Client: Which surface of the target does this antibody Fv cover? The target is a HemN C-terminal domain-containing protein from Pseudoalteromonas.

Target sequence: MERLQNMYSIMLLSKLKASFPESCDINHHTFSLPYVDQQLLEDVVTNHLNEGLIQVDGRDQYSLTTKAIALFGEDE

Starting Fv: VH: QVQLVQSGAEVKKPGSSVKVSCKASGYSFYYHNINWVRQAPGQGLEWMGRILAFLGDTDYNGKFKGRVTITADKSTSTAYMELSSLRSEDTAVYYCARRSGLSKYIDYWGQGTLVTVSS VL: DIVMTQTPLSLPVTPGEPASISCRSSKSLDGSDDSPSLYWYLQKPGQSPQLLIYQVSYRASGVPDRFSGSGSGTDFTLKISRVEAEDVGVYYCAQRGRNPETFGGGTKVEIK

Predicted complex (target, then binder):
């Protein structure tokens, strides 16, 4: 459970970081996994929305927030 | 489990308004679009509009020319659809339905609310 | 508005035989590099609609593998490899490519 949650989180945030500042589709086919626990992925998305790390629009597109970029996107 | 429970059937006179409620449970209401779809007796499905409570963002089918207003109450996880200036052709079953943010399809439907418009 | 035209309007079938439903859009539903926003719903008698197929070809959770969807551009097809008694109802295609979202007129599938 916790390992799978963390894997979904990393894959989600990495996908959105690669697209930043643009929004993109996230669905259970996005990560090319043979199985996706849809409810667990939805829970991960909801947690990151609640944390203010990602945002959603009226077309159900997702993007990183500027808060997330400030936390993750320091020039390294 | 996801549930959408709508208010009961209504009988209305022409020229009046109706407001149908849709109470959501079993998921994060705030981050999912709620759609309203109607079905006249013996007819197909017609999309009316949607709301995303997170942004307060709405889209409407222009066919209704501003007669429809969709709102949401985050604190009660309830969406509302109000249709004004009712006419007999507005007699229909009105559905609320959740759209999945991940797959973009409408995945859960309410039980439907019959609104009958007659004198 | 994108008009969604379904054929046939009525489809009586013998149990165990295949069924095929066509849905054509008045404009191409190709948009992004992802699958088109084309869906199939089933409304069983006396029930709310339920999702069968999303993004042209993906089955919703719990939908049997006898249901398959295909197509692109303006032409889309739902196939049922062997119709069962529980498959009766009205099938609708739908698009979310443009506002307003629109549904096809429906195809009534019945056991003859």
């Amino acid at each position: 459970m916790e390992r799978l949650q963390n894997m979904y989180s990393i894959m989600l945030l990495s996908k959105l970081k690669a697209s930043f500042p643009e929004s993109c589709d996230i669905n259970h086919h996005t990560f090319s996994l043979p199985y996706v626990d849809q409810q667990l992925l939805e829970d991960v998305v909801t947690n990151h929305l609640n944390e203010g790390l990602i945002q959603v629009d009226g077309r159900d597109q997702y993007s990183l927030t500027t808060k997330a970029i400030a936390l993750f996107g320091e020039d390294e | 489990q996801v549930q959408l429970v709508q208010s009961g059937a209504e009988v209305k006179k022409p020229g009046s308004s109706v407001k149908v409620s849709c109470k959501a449970s079993g998921y994060s209401f705030y981050y999912h679009n709620i759609n309203w779809v109607r079905q006249a007796p013996g007819q197909g499905l017609e999309w009316m509009g949607r709301i995303l409570a997170f942004l307060g963002d709405t889209d409407y089918n222009g066919k209704f020319k501003g007669r429809v207003t969709i709102t949401a109450d985050k604190s009660t996880s309830t969406a509302y659809m109000e249709l004004s200036s009712l006419r007999s052709e507005d007699t229909a079953v009105y559905y609320c339905a959740r759209r999945s943010g991940l797959s973009k399809y409408i995945d859960y439907w309410g039980q439907g609310t019959l609104v009958t418009v007659s004198s | 508005d994108i008009v969604m035209t379904q054929t046939p309007l009525s489809l009586p079938v013998t149990p165990g035989e295949p069924a095929s439903i066509s849905c054509r859009s008045s404009k191409s539903l190709d948009g992004s590099d992802d699958s088109p926003s084309l869906y199939w719903y089933l409304q069983k008698p006396g029930q709310s609609p339920q999702l069968l197929i999303y993004q042209v070809s993906y089955r919703a959770s719990g939908v049997p593998d006898r249901f398959s969807g295909s197509g692109s551009g303006t032409d889309f097809t739902l196939k049922i490899s062997r119709v069962e008694a529980e498959d009766v109802g009205v099938y609708y295609c739908a698009q979310r490519g443009r506002n307003p979202e629109t549904f096809g007129g429906g195809t009534k599938v019945e056991i003859k």

Consultant: It covers a helical face including E42, T46 and L49, a strand and turn from Q55 to D60, and the stretch from D25 to H29. Target residues have no prefix, while H: and L: mark the binder's heavy and light chains, each numbered sequentially. All structures and binding effects here are computed, with nothing measured. Each mutant is compared with the reference, the best design so far.

Client: What do H:G101Y, L:D34E and L:Y54E do?

Consultant: Predicted affinity decreases. Framework residue L:Y54 packs against H28 and hydrogen-bonds to H28 and H29, and glutamate keeps none of this. The new CDR-H3 tyrosine only grazes E42, while L:E34 in CDR-L1 still sits near the like-charged D25.

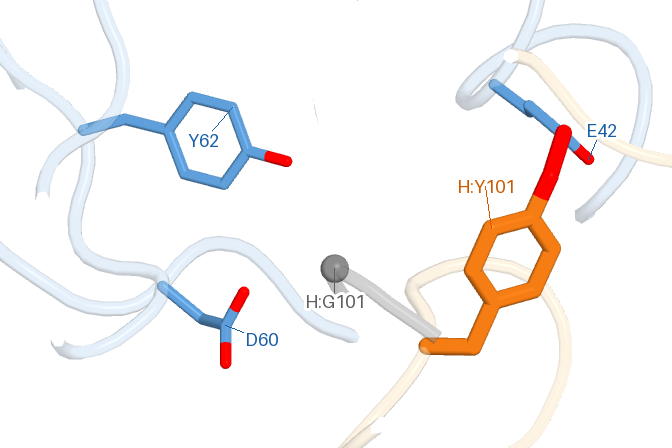
H:G101Y beside E42, D60 and Y62, with the old side chain gray, the new one orange and target residues blue. In every panel, a dashed line is a polar contact in that particular model; only those that persist from model to model count as bonds in the text.

Client: And H:Y31N, H:Y105F and L:Y54H?

Consultant: The modelled interaction gets much weaker, with no reliable pose. H:Y105 has no steady contact to lose, so the likelier costs are the L:Y54 contacts and the CDR-H1 ring of H:Y31, which covers T46, L49 and N50.

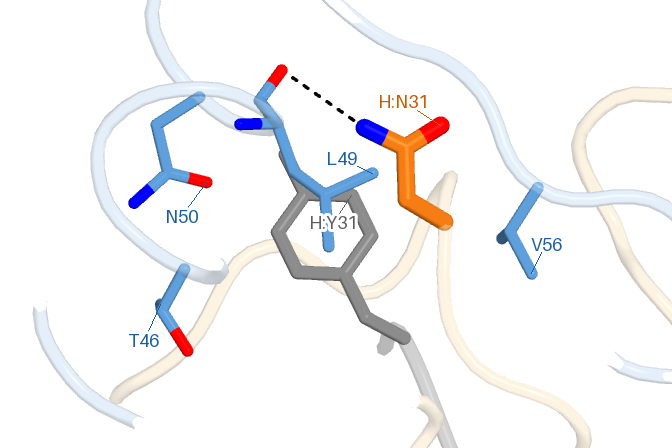
H:Y31N with T46, L49, N50 and V56.

Client: How about H:R99Y, H:K104H and H:Y105I, all in CDR-H3?

Consultant: Predicted affinity falls, and the placement is uncertain. H:K104 normally hydrogen-bonds to the backbones of I26 and D60. Removing two positive charges near the acidic D60 may be the problem.

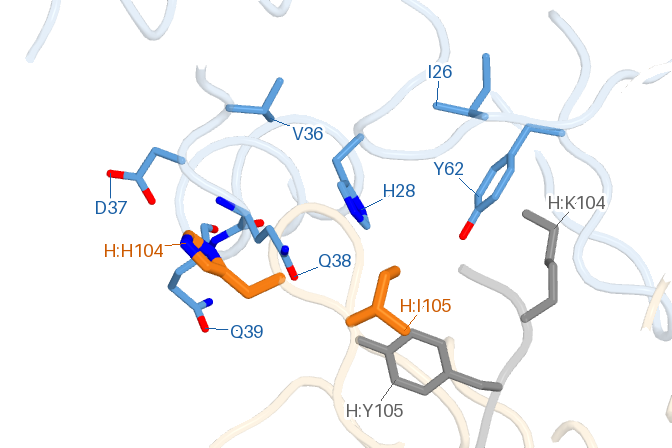
H:K104H and H:Y105I laid onto the earlier pose, near I26, H28, Q38 and Y62.

Client: L:Y54T with L:R96W?

Consultant: These weaken the modelled interaction. Neither new residue holds the target, so the H28 packing goes, as do the CDR-L3 arginine's bond to the G58 backbone and salt bridge with D60. H:R99 pairs with D60 instead.

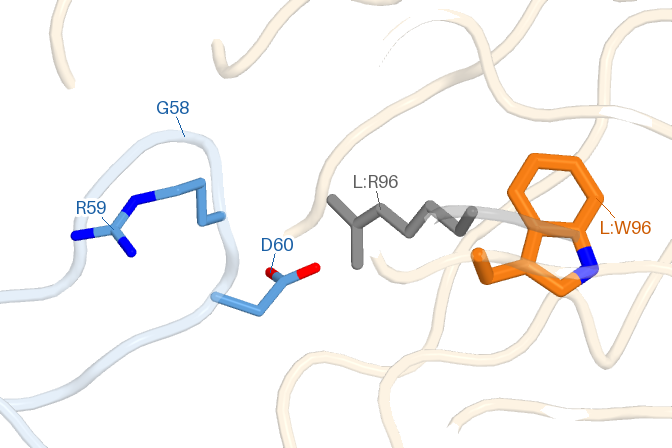
L:R96W with G58, R59 and D60.

Client: What of H:S28A with L:R98D?

Consultant: Predicted affinity increases, and this mutant becomes the reference. Contacts don't explain it: H:28 in CDR-H1 only brushes T46, and L:98 in CDR-L3 makes no steady contact, before or after. The charge reversal might suit the target's R59.

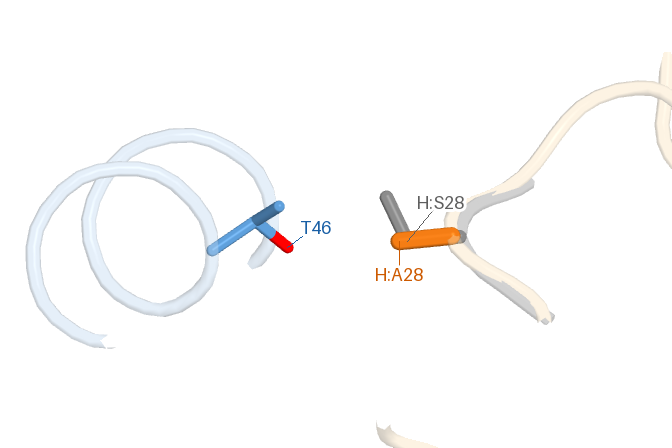
H:S28A beside T46.

Client: Then H:G101H and L:Y58F?

Consultant: The modelled interaction gets weaker, although the histidine packs against V45, L49 and Y62 and the CDR-L2 phenylalanine against H29. Elsewhere H:Y31 leaves T46 and H:F54 leaves V56, which may outweigh those gains.

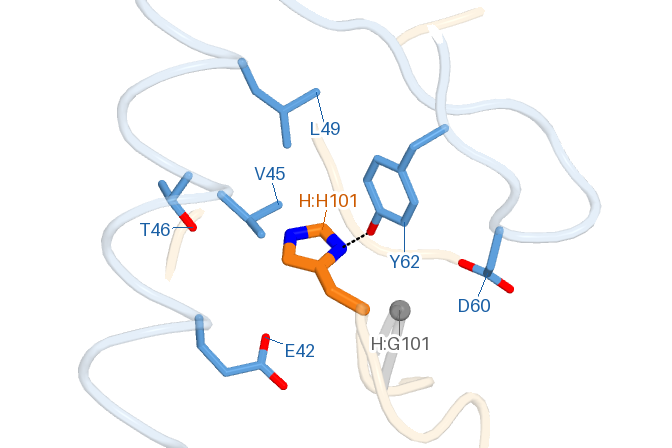
H:G101H among E42, V45, L49 and Y62.

Client: H:L52T and H:S103Q?

Consultant: Predicted affinity drops sharply, and no dependable pose emerges. H:L52 in CDR-H2 rests on V56 and D57, which the shorter, polar threonine may cover poorly. H:S103 has no steady contact, but glutamine could crowd CDR-H3.

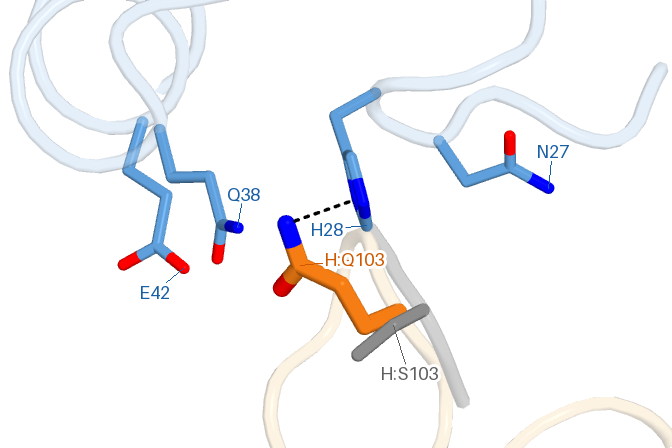
H:S103Q near N27, H28, Q38 and E42.

Client: Suppose H:G101H is paired with L:N99S?

Consultant: That lowers predicted affinity. Here the histidine finds no steady partner, and L:99 in CDR-L3 has none either way. H:K104 loses D60 and H:L55 loses D57, suggesting a shifted fit.

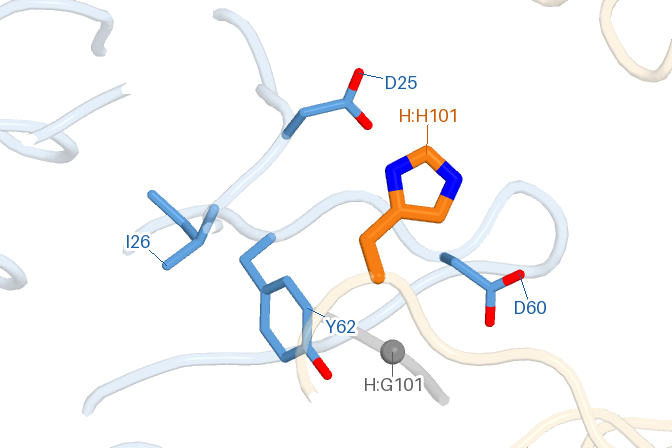
H:G101H near D25, I26, D60 and Y62.

Client: What about H:N33I, H:F54V and H:R99K?

Consultant: A much weaker modelled interaction results, without a trustworthy pose. Isoleucine cannot reproduce the hydrogen bonds from H:N33 in CDR-H1 to G58 and D60, and valine offers Q55 and V56 less surface than the CDR-H2 ring. H:R99 only skims D60.

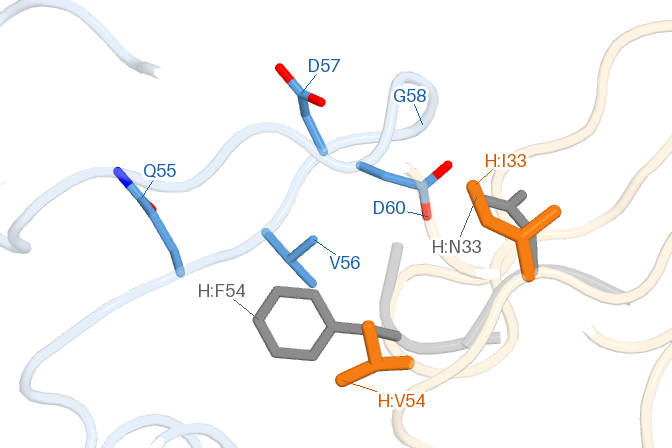
H:N33I and H:F54V laid onto the earlier pose, along Q55 to G58 and D60.

Client: H:S100T, L:Y58Q and L:R96Y?

Consultant: Predicted affinity decreases. L:Y96 hydrogen-bonds to D60 but gives up the salt bridge and the G58 bond. L:Q58 gains contact with H28, while H:100 in CDR-H3 stays marginal. New hydrogen bonds alone do not guarantee a gain.

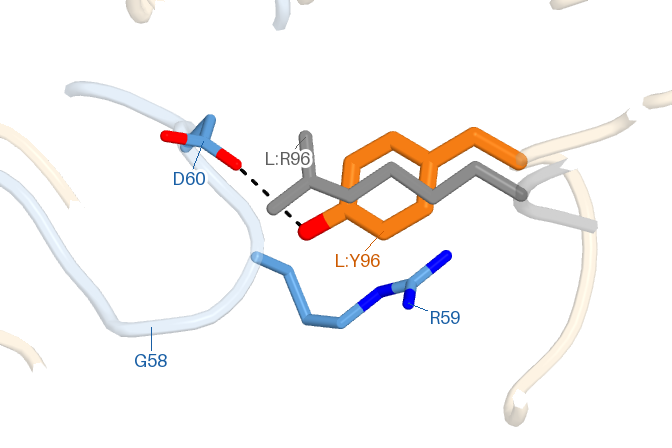
L:R96Y with G58, R59 and D60.

Client: And H:F54Y, H:G101H and H:L102V together?

Consultant: The modelled interaction gets stronger, so all three are carried forward. H:Y54 keeps Q55 and V56. Where glycine made only glancing contact, H:H101 packs against E42, V45 and Y62 and hydrogen-bonds to Y62. H:V102 retains leucine's contacts with I26, L41 and E42 and adds N27, and both CDR-H3 backbones bond to E42. Since the histidine appears in two weaker mutants, it may need the smaller neighbour, though no edit is isolated.

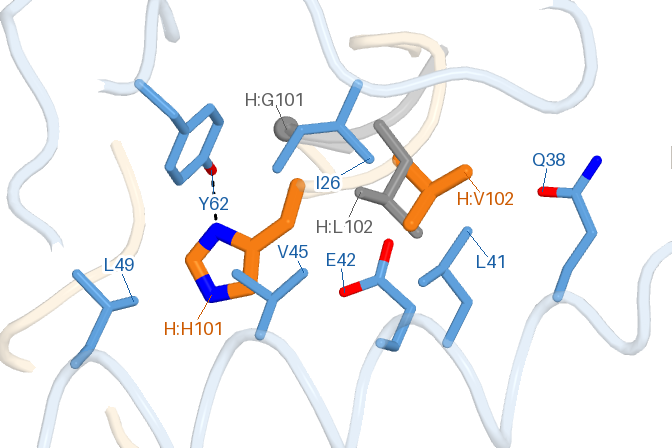
H:L102V and H:G101H among I26, L41, E42, V45 and Y62.

Client: Next, H:R50L with H:S103G?

Consultant: Predicted affinity decreases greatly. H:R50 in CDR-H2 lies against G58, but leucine makes no steady contact. H:S103 now has a backbone bond with I26, which glycine loses, perhaps through added flexibility.

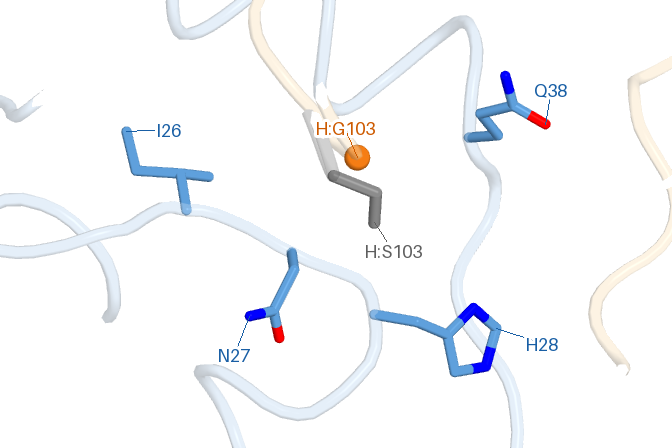
H:S103G near I26, N27, H28 and Q38.

Client: H:H101K and H:V102D?

Consultant: The modelled interaction is far weaker. Lysine keeps the Y62 hydrogen bond but loses the packing. Aspartate bonds to H28, abandoning I26, L41 and E42. Charge seems a poor fit for this largely nonpolar patch.

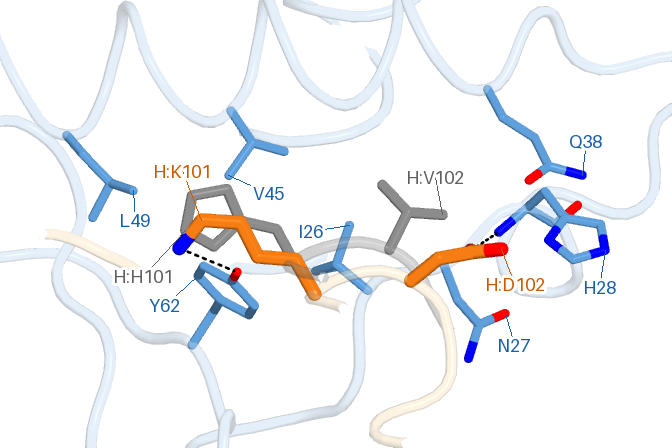
H:V102D and H:H101K near I26, H28, V45 and Y62.

Client: What follows from H:N33Y and H:R50H?

Consultant: A large decrease in predicted affinity. Tyrosine leans on D60 without asparagine's hydrogen bonds, histidine misses G58, and H:L52 comes off V56 and D57. The tight turn may have little room for a ring at H:33.

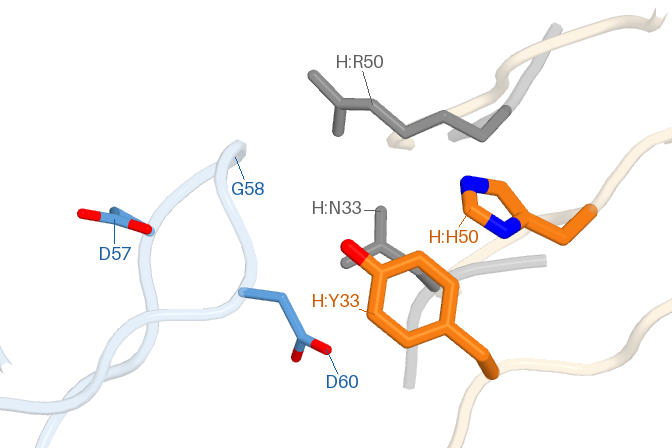
H:N33Y and H:R50H by D57, G58 and D60.

Client: H:Y54L with L:R96A?

Consultant: Predicted affinity is about unchanged, and the reference stays. Leucine just brushes V56, and alanine drops the G58 bond and D60 salt bridge. H:R50 picks up a bond to G58, which may compensate, so neither original side chain looks indispensable.

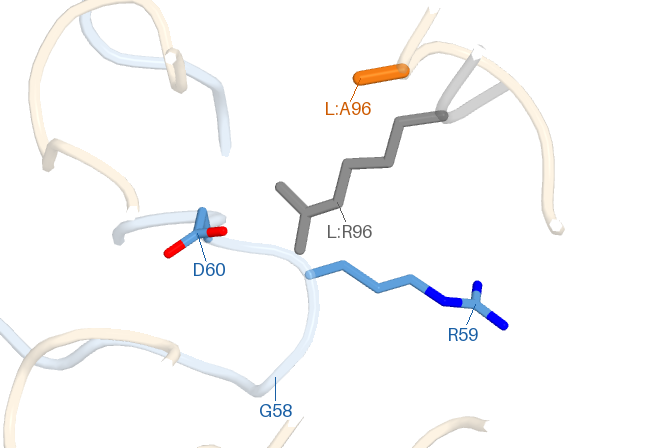
L:R96A with G58, R59 and D60.

Client: How do H:N33F, H:V102S and L:Y58N fare?

Consultant: The modelled interaction weakens greatly, and the pose is unresolved. Phenylalanine cannot hydrogen-bond to G58 or D60, serine offers I26 and L41 little nonpolar surface, and asparagine removes a ring lying against H28 and H29. Any of these could contribute.

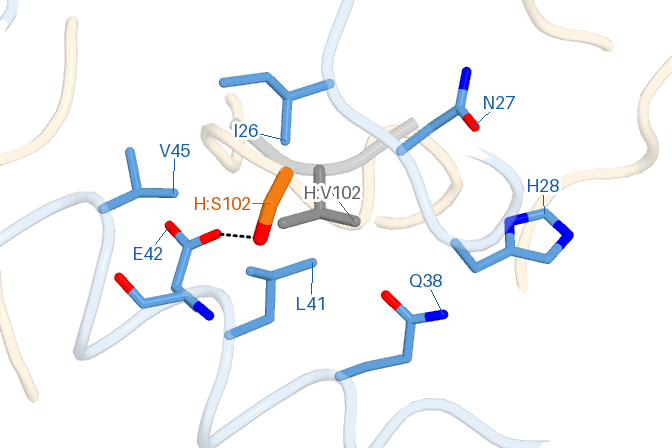
H:V102S near I26, N27, L41 and E42.

Client: H:H32F and L:P100L?

Consultant: Predicted affinity rises, making this the reference. The CDR-H1 histidine hardly reaches E42 by now, whereas phenylalanine packs against E42 and T46. H:R99 also gains a salt bridge with D60, and H:H101 a bond to T46. L:100 in CDR-L3 has no steady contact either way, so any effect there is probably indirect.

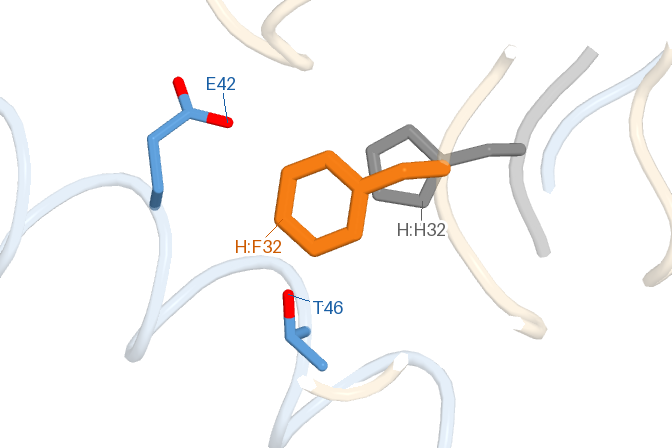
H:H32F with E42 and T46.

Client: And H:A28S with L:N99S?

Consultant: The modelled interaction gets weaker. L:N99 now hydrogen-bonds to the G58 backbone, and the shorter serine does not. H:S28 only grazes T46 and N50, and the bonds from H:R99 to D60 and H:H101 to T46 disappear.

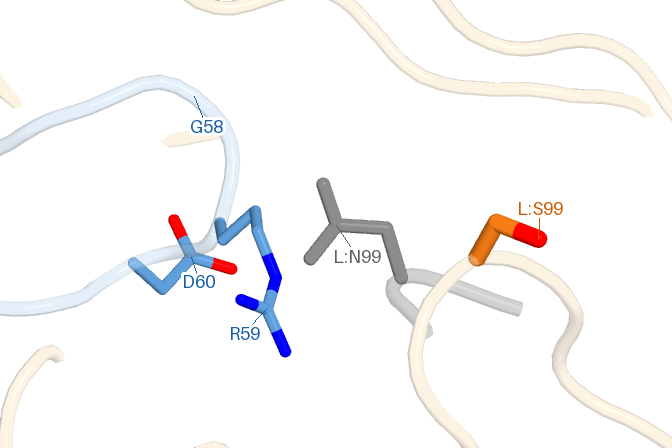
L:N99S with G58, R59 and D60.

Client: Which design comes out best overall?

Consultant: The one carrying H:S28A, H:H32F, H:F54Y, H:G101H, H:L102V, L:R98D and L:P100L. Its predicted affinity is far above the starting design's, and its interface is confidently modelled.

Final Fv: VH: QVQLVQSGAEVKKPGSSVKVSCKASGYAFYYFNINWVRQAPGQGLEWMGRILAYLGDTDYNGKFKGRVTITADKSTSTAYMELSSLRSEDTAVYYCARRSHVSKYIDYWGQGTLVTVSS VL: DIVMTQTPLSLPVTPGEPASISCRSSKSLDGSDDSPSLYWYLQKPGQSPQLLIYQVSYRASGVPDRFSGSGSGTDFTLKISRVEAEDVGVYYCAQRGDNLETFGGGTKVEIK

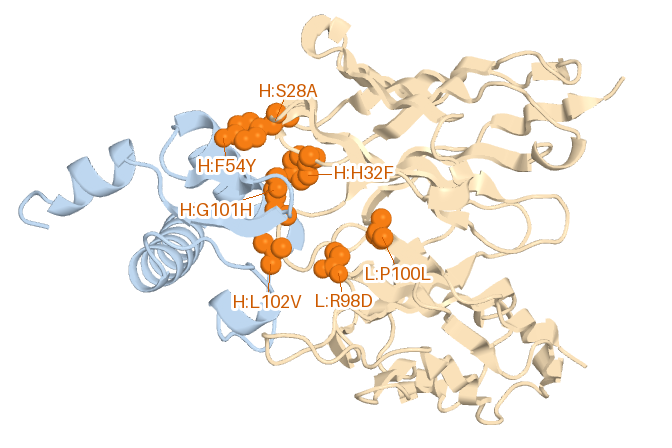
The final complex, with the target pale blue, the binder pale orange and changed side chains as orange spheres.

Client: So what does this target want from a binder?

Consultant: The predictions favor rings along the helical face: H:Y31 over T46, L49 and N50, H:F32 over E42 and T46, and H:H101 against V45, bonded to Y62. Beside the histidine, they favor compact, nonpolar H:V102 against I26, F31 and L41. L:Y54 and L:Y58 supply tyrosines for H28 and H29.

Around G58 and D60 they favor hydrogen-bond donors and positive charge, from H:N33, H:R50, H:R99, H:K104 and L:N99, with L:D98 pairing with R59. L:R96 also reaches D60 but appears more negotiable.

Avoid bulky or nonpolar replacements at H:33, polar ones at H:102, and giving up H:R50 or L:Y54. Every mutant combines edits, so these preferences are inferences about single positions.